Side-chain replacements in a minibinder against a cupin domain protein

The target is a cupin domain-containing protein from Pinirhizobacter.

Target sequence: MKKIAGKGALLMAVTCAACGAAGPAMAGTIDIVRKPLLSASLAAGTRVGRVEVKEITLAEGQPTGRHQHPAPVICYVVKGTILFQVEGQPAGEYPAGSAIFEPANTVIEHFDPVGGPATFVANYLLEEEDQPLIQMLPPGGT

Starting binder sequence: SSKGAVNLEPTDDPAVNARRRARMVELLRSYSPAERFNMARFMYDMLPDESFRFFTQVLAEHFPFSDPELQRTTERFARGEISADEFAAFLQSL

A model of the two together, with the target as the first chain:
């Protein structure tokens, strides 16, 4: 049955004990939806002993600056849009519901809110407790 | 080399610390006053406390903020008169 039959056929099943009439139980028992967001390989020999998770909000016009991370970072955009660019690659816009991978020791040219504030969750895959989460770099491109 | 990244991890070698300080000054000079303020607000929770204090000491000494309360509070943190958590709470209140 490619559609809830005209609601009509499935609605007509309302008159039947047959399951077709759009009961919540039918809808709730059919499927788990899995949306792939990110699959990334870590560098060979990467050791993760601790994970730190932060929810970060960037105000409109609040860029993060050119930087890199000593640890891999996995981000999920909760609200707004992030402009993300790895050195030597095209920039891309990542709206709410997107995942972003920031590889370890890789120059990030941009990780900035666009069109308003943005909120994201950052998961830092750390080797040890007392390490910097970020290293700032001079501005590029001049 | 690390392409201009500045290591803020304190050492017991004064020459290493002086070189790191000079590189941090050069890095901060490449940013506007507004960008330096945003870095302070963003960096507090991204660094170990000793590294954040080192960053803040360079900032307070070489790139003072024009807002007197902000500058005074930054200097208090740099001198160890308030904690990193107290300074961060102040920054987030702005």
């Amino acid at each position: 049955m490619k559609k809830i039959a005209g609601k009509g056929a499935l609605l007509m099943a309302v008159t039947c004990a047959a399951c077709g009439a759009a009961g919540p139980a039918m809808a709730g028992t059919i499927d788990i939806v899995r949306k792939p967001l990110l699959s990334a390989s870590l560098a060979a020999g990467t050791r993760v002993g601790r994970v730190e998770v932060k929810e970060i909000t960037l105000a409109e016009g609040q860029p993060t600056g050119r930087h890199q991370h000593p640890a891999p970072v996995i981000c999920y955009v909760v609200k707004g849009t992030i402009l993300f660019q790895v050195e030597g690659q095209p920039a891309g816009e990542y709206p709410a519901g997107s995942a972003i991978f920031e590889p370890a020791n890789t120059v990030i040219e941009h990780f900035d809110p666009v069109g308003g504030p943005a909120t994201f969750v950052a998961n830092y895959l750390l080797e040890e407790e007392d390490q910097p989460l970020i290293q700032m770099l001079p501005p590029g491109g001049t | 080399s690390s392409k201009g990244a500045v290591n803020l991890e304190p050492t017991d070698d004064p020459a290493v610390n002086a070189r790191r300080r000079a590189r941090m000054v050069e890095l901060l000079r490449s940013y506007s006053p507004a960008e330096r303020f945003n870095m302070a607000r963003f960096m507090y929770d991204m660094l170990p406390d000793e590294s954040f204090r080192f960053f803040t000491q360079v900032l307070a000494e070489h790139f003072p903020f024009s807002d007197p309360e902000l500058q005074r509070t930054t200097e208090r943190f740099a001198r160890g008169e308030i904690s990193a958590d107290e300074f961060a709470a102040f920054l987030q209140s702005l």

All structures and outcomes here come from computational prediction, not measurement, and real binding may differ.

The first variant changes the binder's methionine 43 to leucine, aspartate 45 to tyrosine and glutamate 61 to alanine, and it outperforms the starting sequence in silico. In the second helix, Leu43 covers the target's Ile134 and Met136 as methionine did. Tyr45 gives up a salt bridge to the target's Lys54, but keeps the backbone hydrogen bond there and adds nonpolar contact with its Ile56. Position 61 stays off the interface. Elsewhere, binder Val6 and Tyr31 gain hydrogen bonds to the target's backbone, while Met46 loses one. The credit cannot be divided, and all three replacements enter the parent sequence.

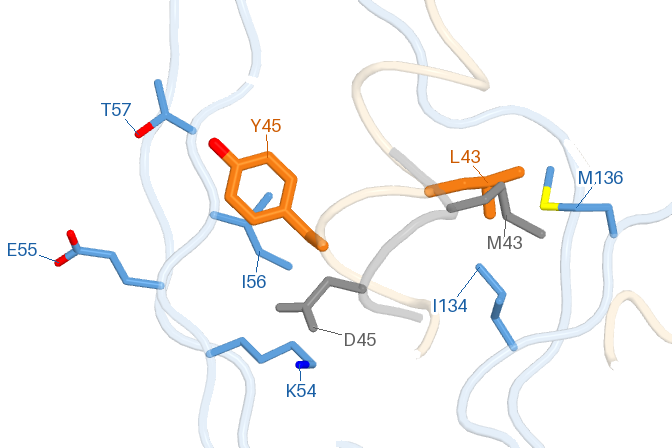
Aspartate 45 to tyrosine and methionine 43 to leucine near target Lys54, Ile56, Ile134 and Met136, with old side chains gray, new ones orange and target residues blue. These views use one predicted model apiece and draw its polar contacts as dashes; the discussion ignores those that don't recur across predictions.

With leucine 27 changed to lysine, the binder is predicted to bind much more weakly. Leu27, in the first helix, rests against the target's Met136, Leu137 and Pro138, whereas the variant cannot be placed reliably. A charged amine is probably hard to accommodate on such a greasy patch, so leucine stays.

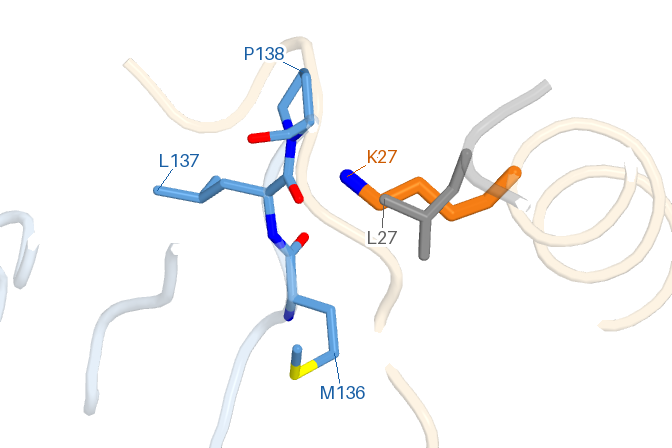
Leucine 27 to lysine, beside target Met136, Leu137 and Pro138.

Combining alanine 5 to isoleucine with leucine 27 to isoleucine gives a variant that underperforms badly in silico. Ala5, in the binder's N-terminal loop, nestles against target Gln68, Gln135 and Leu137. No dependable complex emerges. Both replacements are nonpolar, so the trouble may be shape: extra bulk at 5, a branch close to the backbone at 27, or both.

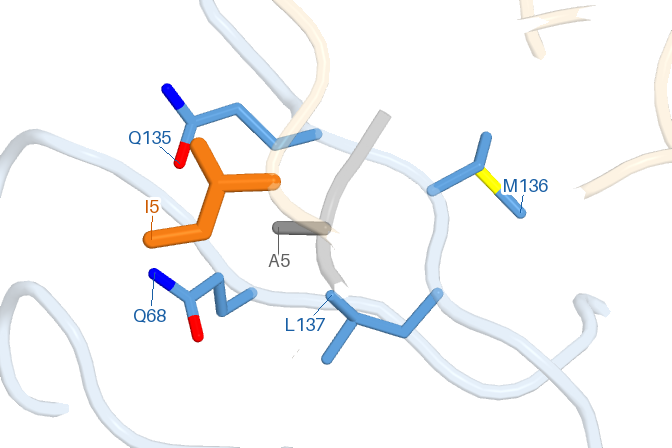
Alanine 5 to isoleucine, with target Gln68, Gln135, Met136 and Leu137.

The next variant carries glycine 4 to isoleucine, alanine 5 to glutamate and serine 30 to glutamate, and is predicted to bind more weakly. Ile4 and Glu30 both reach target Pro138, and Glu5 hydrogen-bonds to target Gln135. However, position 5 lets go of the target's Gln68 and Leu137, and binder Val6 loses its backbone pairing with target Met136. The new contacts may come at the cost of the loop's close fit.

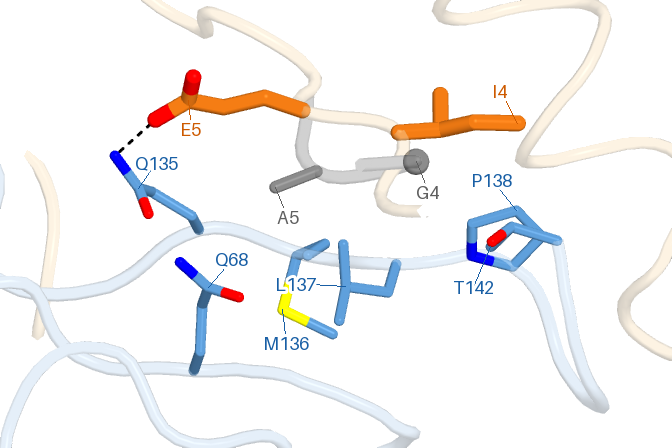
Alanine 5 to glutamate and glycine 4 to isoleucine, near target Gln68 and Gln135 through Pro138.

Changing valine 6 to isoleucine, asparagine 7 to serine and glutamate 9 to methionine makes the predicted binding far weaker. In the parent sequence, Val6 pairs with the backbone of target Met136, Asn7 only grazes the target's Gln135, and Glu9 lies against its Pro132. The variant's position on the target is uncertain, so no single culprit can be identified.

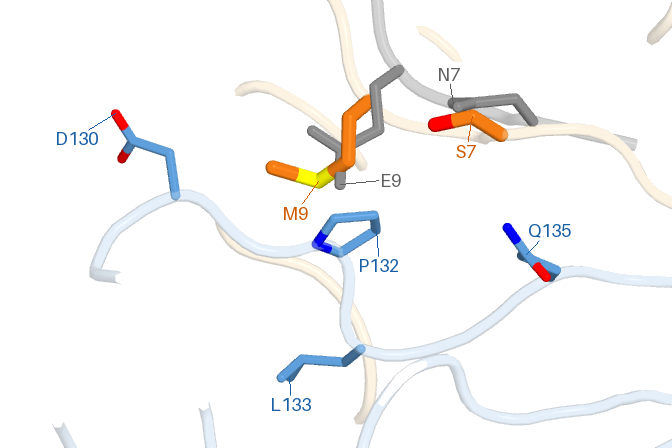
Glutamate 9 to methionine and asparagine 7 to serine, near target Pro132 and Gln135.

Serine 30 to glycine, together with tyrosine 45 to asparagine, performs about the same in silico. Gly30 nearly loses touch with target Pro139, while Asn45 keeps both the backbone hydrogen bond to the target's Lys54 and the contact with its Ile56. Neither the serine hydroxyl nor the aromatic ring seems essential. The parent sequence is kept.

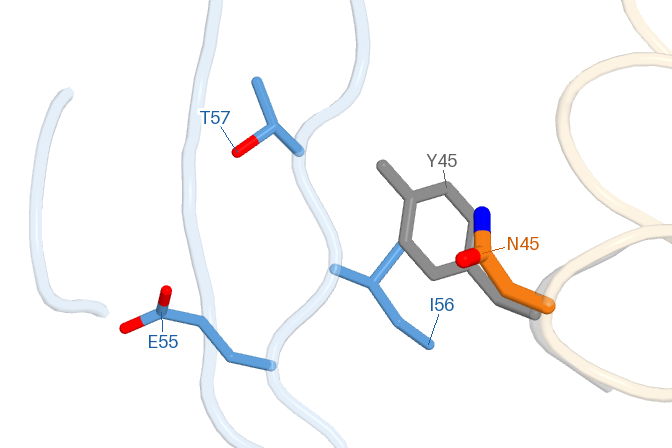
Tyrosine 45 to asparagine, beside target Glu55, Ile56 and Thr57.

A variant with serine 30 to glutamine and leucine 43 back to methionine underperforms in silico. Gln30 touches target Pro138 as well as Pro139, and Met43 meets the same partners as leucine. Binder Glu9 loses target Pro132, while binder Phe42 gains target Leu58. These small shifts do not clearly explain the decline.

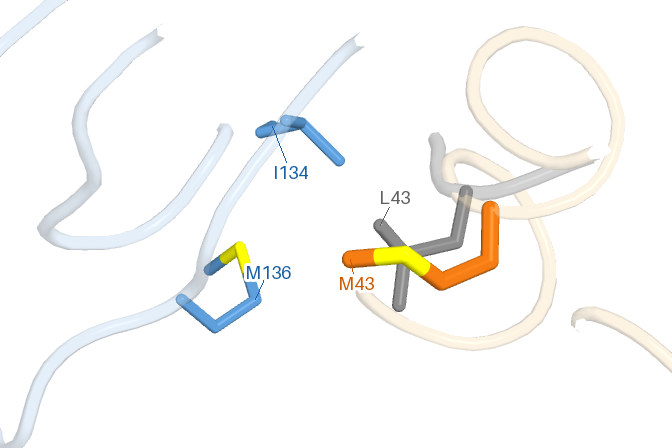
Leucine 43 to methionine, against target Ile134 and Met136.

On its own, tyrosine 45 to arginine is predicted to bind more weakly. The backbone hydrogen bond to target Lys54 survives, but the contact with target Ile56, which tyrosine and asparagine both make, disappears. That loss may account for the result, along with a positive charge placed near the lysine.

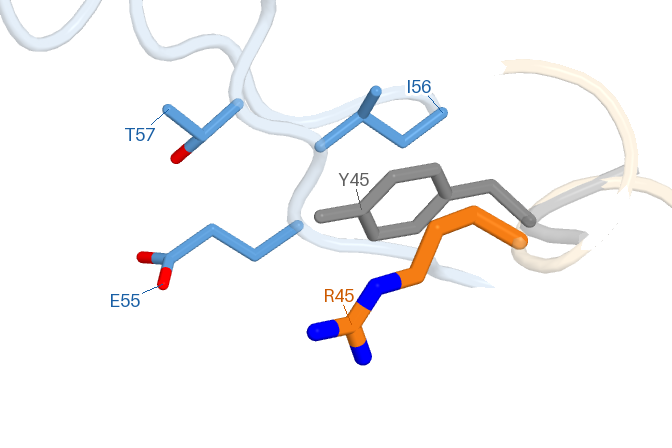
Tyrosine 45 to arginine, beside target Glu55, Ile56 and Thr57.

Replacing methionine 46 with glutamine yields a binder predicted to bind more tightly. Met46, at the end of the second helix, touches the target's Tyr124, Leu133 and Ile134. Glutamine gives up Leu133 but stays against the other two and adds a hydrogen bond to Tyr124. An amide of similar length plausibly suits this spot because it offers the tyrosine a polar partner while still filling the space. Gln46 joins the parent sequence.

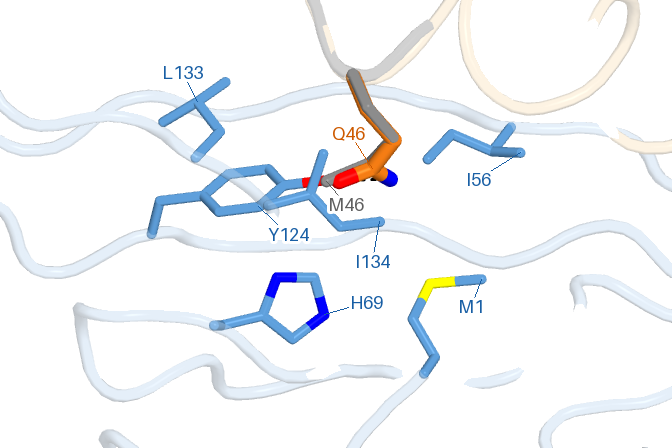
Methionine 46 to glutamine, among target Ile56, His69, Tyr124, Leu133 and Ile134.

When glutamate 9 goes to tyrosine and tyrosine 31 to proline, the variant underperforms severely in silico. Tyr31, in the loop between the first two helices, hydrogen-bonds to the backbone of target Arg66 and Leu137 and leans on the target's Pro138 and Pro139. Proline has neither its reach nor its hydroxyl, which could explain why no convincing complex forms. The replacement at 9, next to target Pro132, may also contribute.

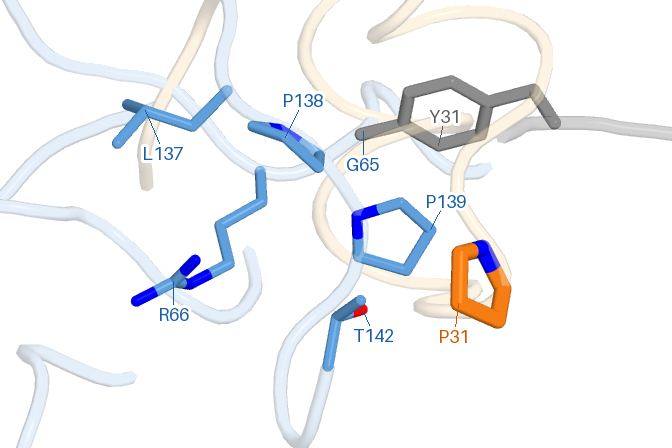
Tyrosine 31 to proline near target Arg66 and Leu137 through Pro139, with the variant overlaid on the earlier design's pose.

Phenylalanine 42 to isoleucine is predicted to bind much more weakly. From the second helix, the Phe42 ring sits among the target's Ile56, Leu58, Thr64 and Ile134. With isoleucine the binding mode is undefined, which suggests that a shorter, branched side chain cannot fill this hydrophobic hollow as a flat ring does.

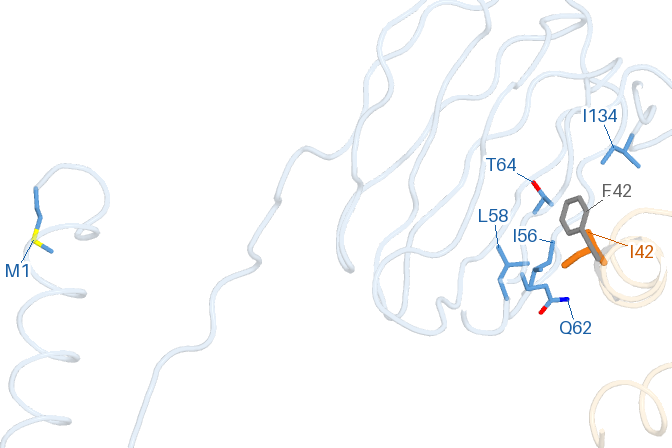
Phenylalanine 42 to isoleucine, among target Ile56, Leu58, Thr64 and Ile134.

Pairing arginine 41 to histidine with phenylalanine 42 to tyrosine leads to far poorer performance in silico. His41 fails to hold arginine's contact with target Gln62. Tyr42 still meets the target's Leu58, Thr64 and Ile134, but not its Ile56. The added hydroxyl may fit poorly in mostly nonpolar surroundings, though the two effects cannot be separated.

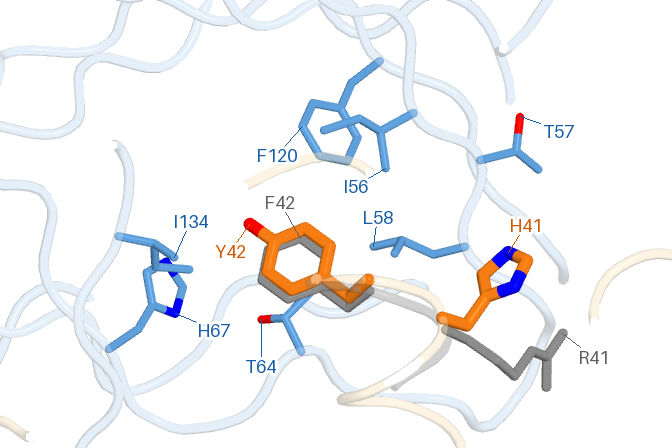
Phenylalanine 42 to tyrosine and arginine 41 to histidine, near target Ile56, Leu58, Thr64 and Ile134.

With asparagine 7 changed to glutamate and alanine 34 to arginine, the variant is predicted to bind much more tightly. Glu7 only skims target Gln135, and position 34, in the second helix, makes no lasting target contact before or after. The new feature is a hydrogen bond from binder Asn38 to the backbone of target Gly61. The effect may be indirect, since the replaced residues' own contacts do not explain it. Both are carried into the parent sequence.

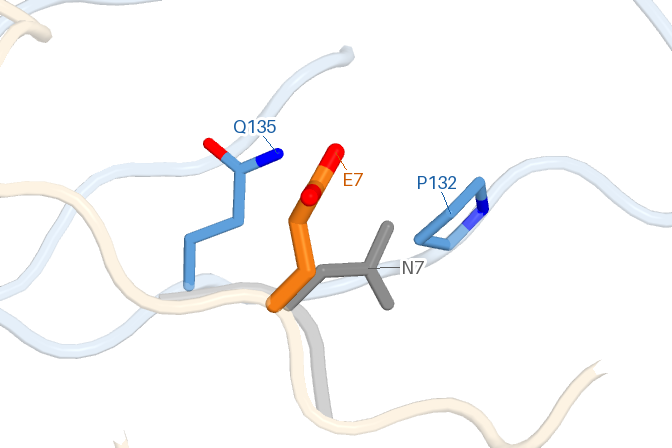
Asparagine 7 to glutamate, near target Pro132 and Gln135.

Glycine 4 to asparagine, tyrosine 31 to tryptophan and arginine 41 to leucine together underperform by a wide margin in silico. Gly4 lies at the fringe of the interface, and Arg41 rests on target Gln62. The variant has no trustworthy placement. Tryptophan is bulkier than tyrosine and probably cannot reproduce its hydrogen bonds to target Arg66 and Leu137, but the other replacements could share the blame.

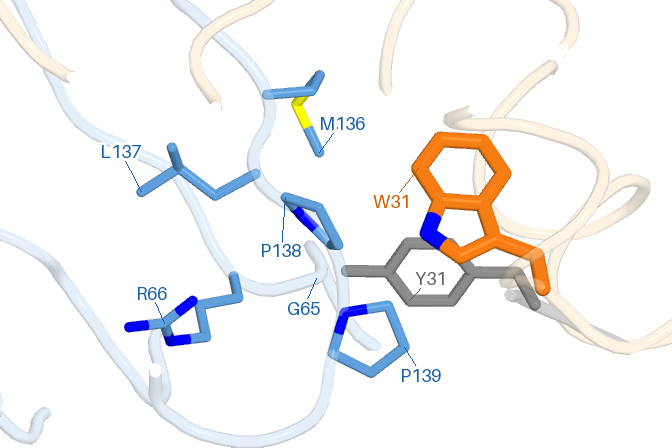
Tyrosine 31 to tryptophan, with target Gly65, Arg66 and Met136 through Pro139.

Much weaker binding is predicted for methionine 39 to asparagine plus phenylalanine 42 to leucine. Met39 covers target Met136, and in the current parent sequence Phe42 contacts the target's Thr64, His67 and Ile134. The variant does not settle into a clear orientation, perhaps because both replacements remove nonpolar surface from the helix's binding face.

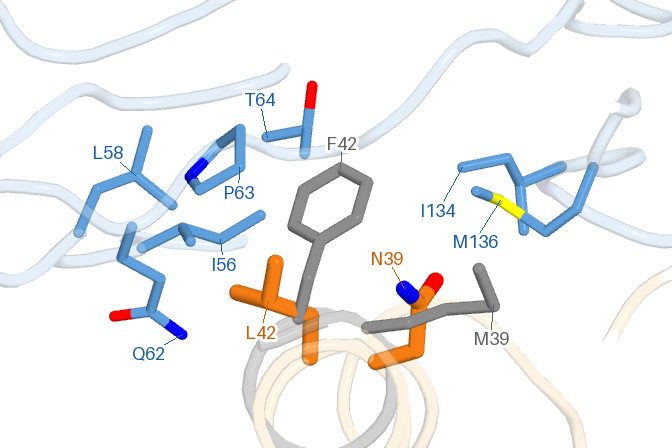
Phenylalanine 42 to leucine and methionine 39 to asparagine, near target Leu58, Thr64, Ile134 and Met136.

Switching leucine 94 to arginine leaves predicted binding essentially unchanged. This is the binder's last residue, and neither side chain engages the target. The replacement is not kept.

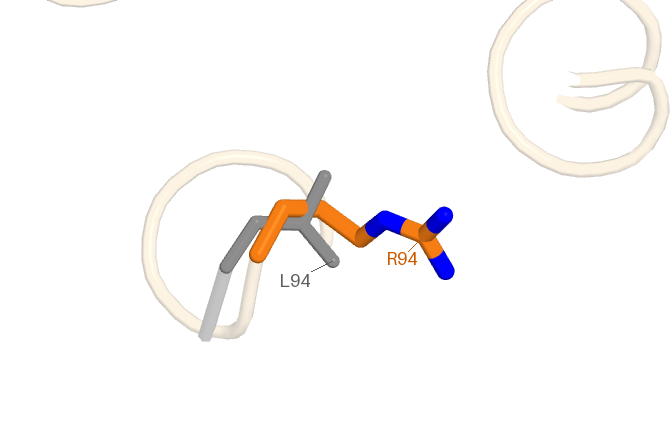
Leucine 94 to arginine, with no target residue close enough to draw.

Leucine 8 to arginine underperforms heavily in silico. Leu8 only brushes target Ile134 and Met136, and Arg8 brushes target Pro132 instead. More tellingly, binder Ala5 loses its hold on the target's Gln68, Gln135 and Leu137. Leucine may therefore help position the N-terminal loop despite making little direct contact.

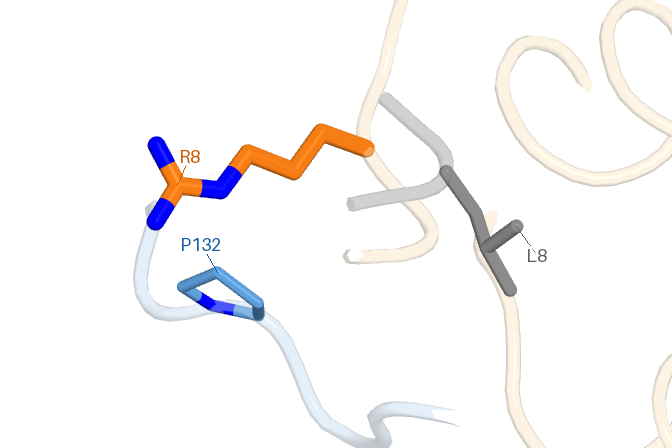
Leucine 8 to arginine near target Pro132, with the old binder overlaid on the new pose.

Shortening glutamate 7 to aspartate gives about equal performance in silico. Asp7 forms a hydrogen bond to target Gln135, while binder Ala5 slips away from target Gln68. The gain and loss may offset each other, and glutamate stays.

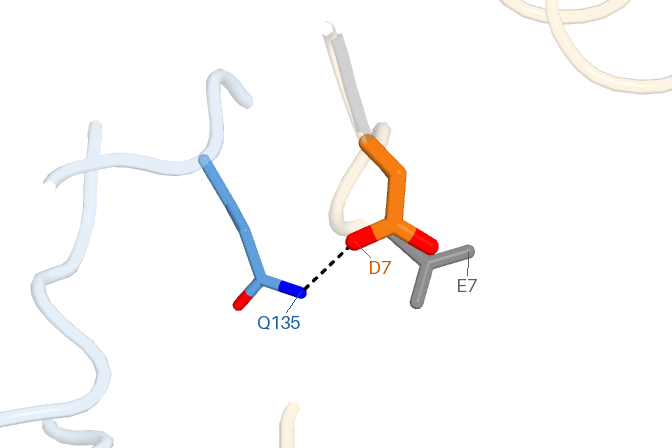
Glutamate 7 to aspartate, beside target Gln135.

A variant bearing glutamate 9 to methionine, leucine 43 to arginine and tyrosine 45 to tryptophan is predicted to bind far more weakly. No reliable pose is found. Arg43 would bring a charge onto target Ile134 and Met136, a plausible cause, although the replacements beside the target's Pro132 and Ile56 remain confounded with it.

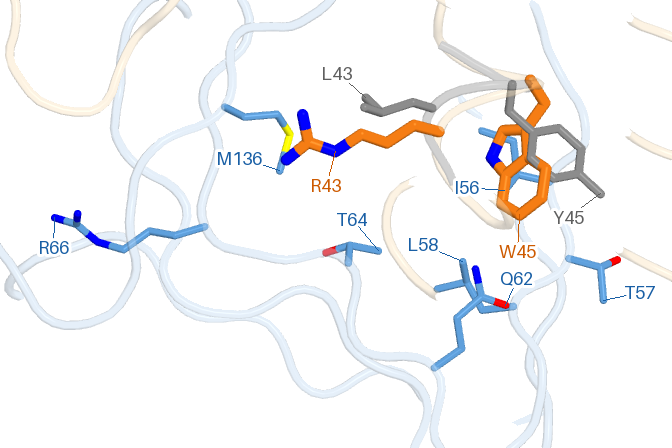
Tyrosine 45 to tryptophan and leucine 43 to arginine near target Ile56 and Met136, with the variant overlaid on the earlier design's pose.

The best design overall is the parent sequence carrying Glu7, Arg34, Leu43, Tyr45, Gln46 and Ala61. It has a confidently modelled interface and is predicted to bind much more tightly than the starting binder.

Final binder sequence: SSKGAVELEPTDDPAVNARRRARMVELLRSYSPRERFNMARFLYYQLPDESFRFFTQVLAAHFPFSDPELQRTTERFARGEISADEFAAFLQSL

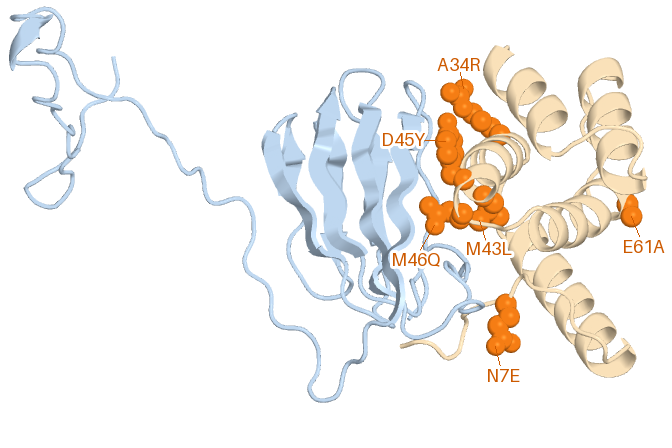
The whole final complex, with the target pale blue, the binder pale orange and side chains that differ from the start as orange spheres.

For this target, the predictions favor nonpolar cover over its Ile134 through Pro139 stretch, supplied by the binder's Leu27, Met39 and Leu43, with phenylalanine at 42 filling the hollow by target Thr64 and Ile134. They also favor well-placed hydrogen bonds: binder Tyr31 to the backbone of target Arg66 and Leu137, binder Gln46 to target Tyr124, and binder Asn38 to the backbone of target Gly61. Position 45 does best with an uncharged residue that reaches target Ile56. The N-terminal loop appears to need a small residue at 5, leucine at 8 and the Val6 backbone pairing with target Met136. Glu7 and Arg34 are favored as a pair, for reasons the contacts leave open.

The predictions argue against positive charge at binder positions 8, 27 and 45, and against isoleucine at 42. Less certainly, because other replacements came along, they discourage arginine at 43, leucine or tyrosine at 42, longer side chains at 5 and 30, and giving up Glu9, Tyr31 or Arg41.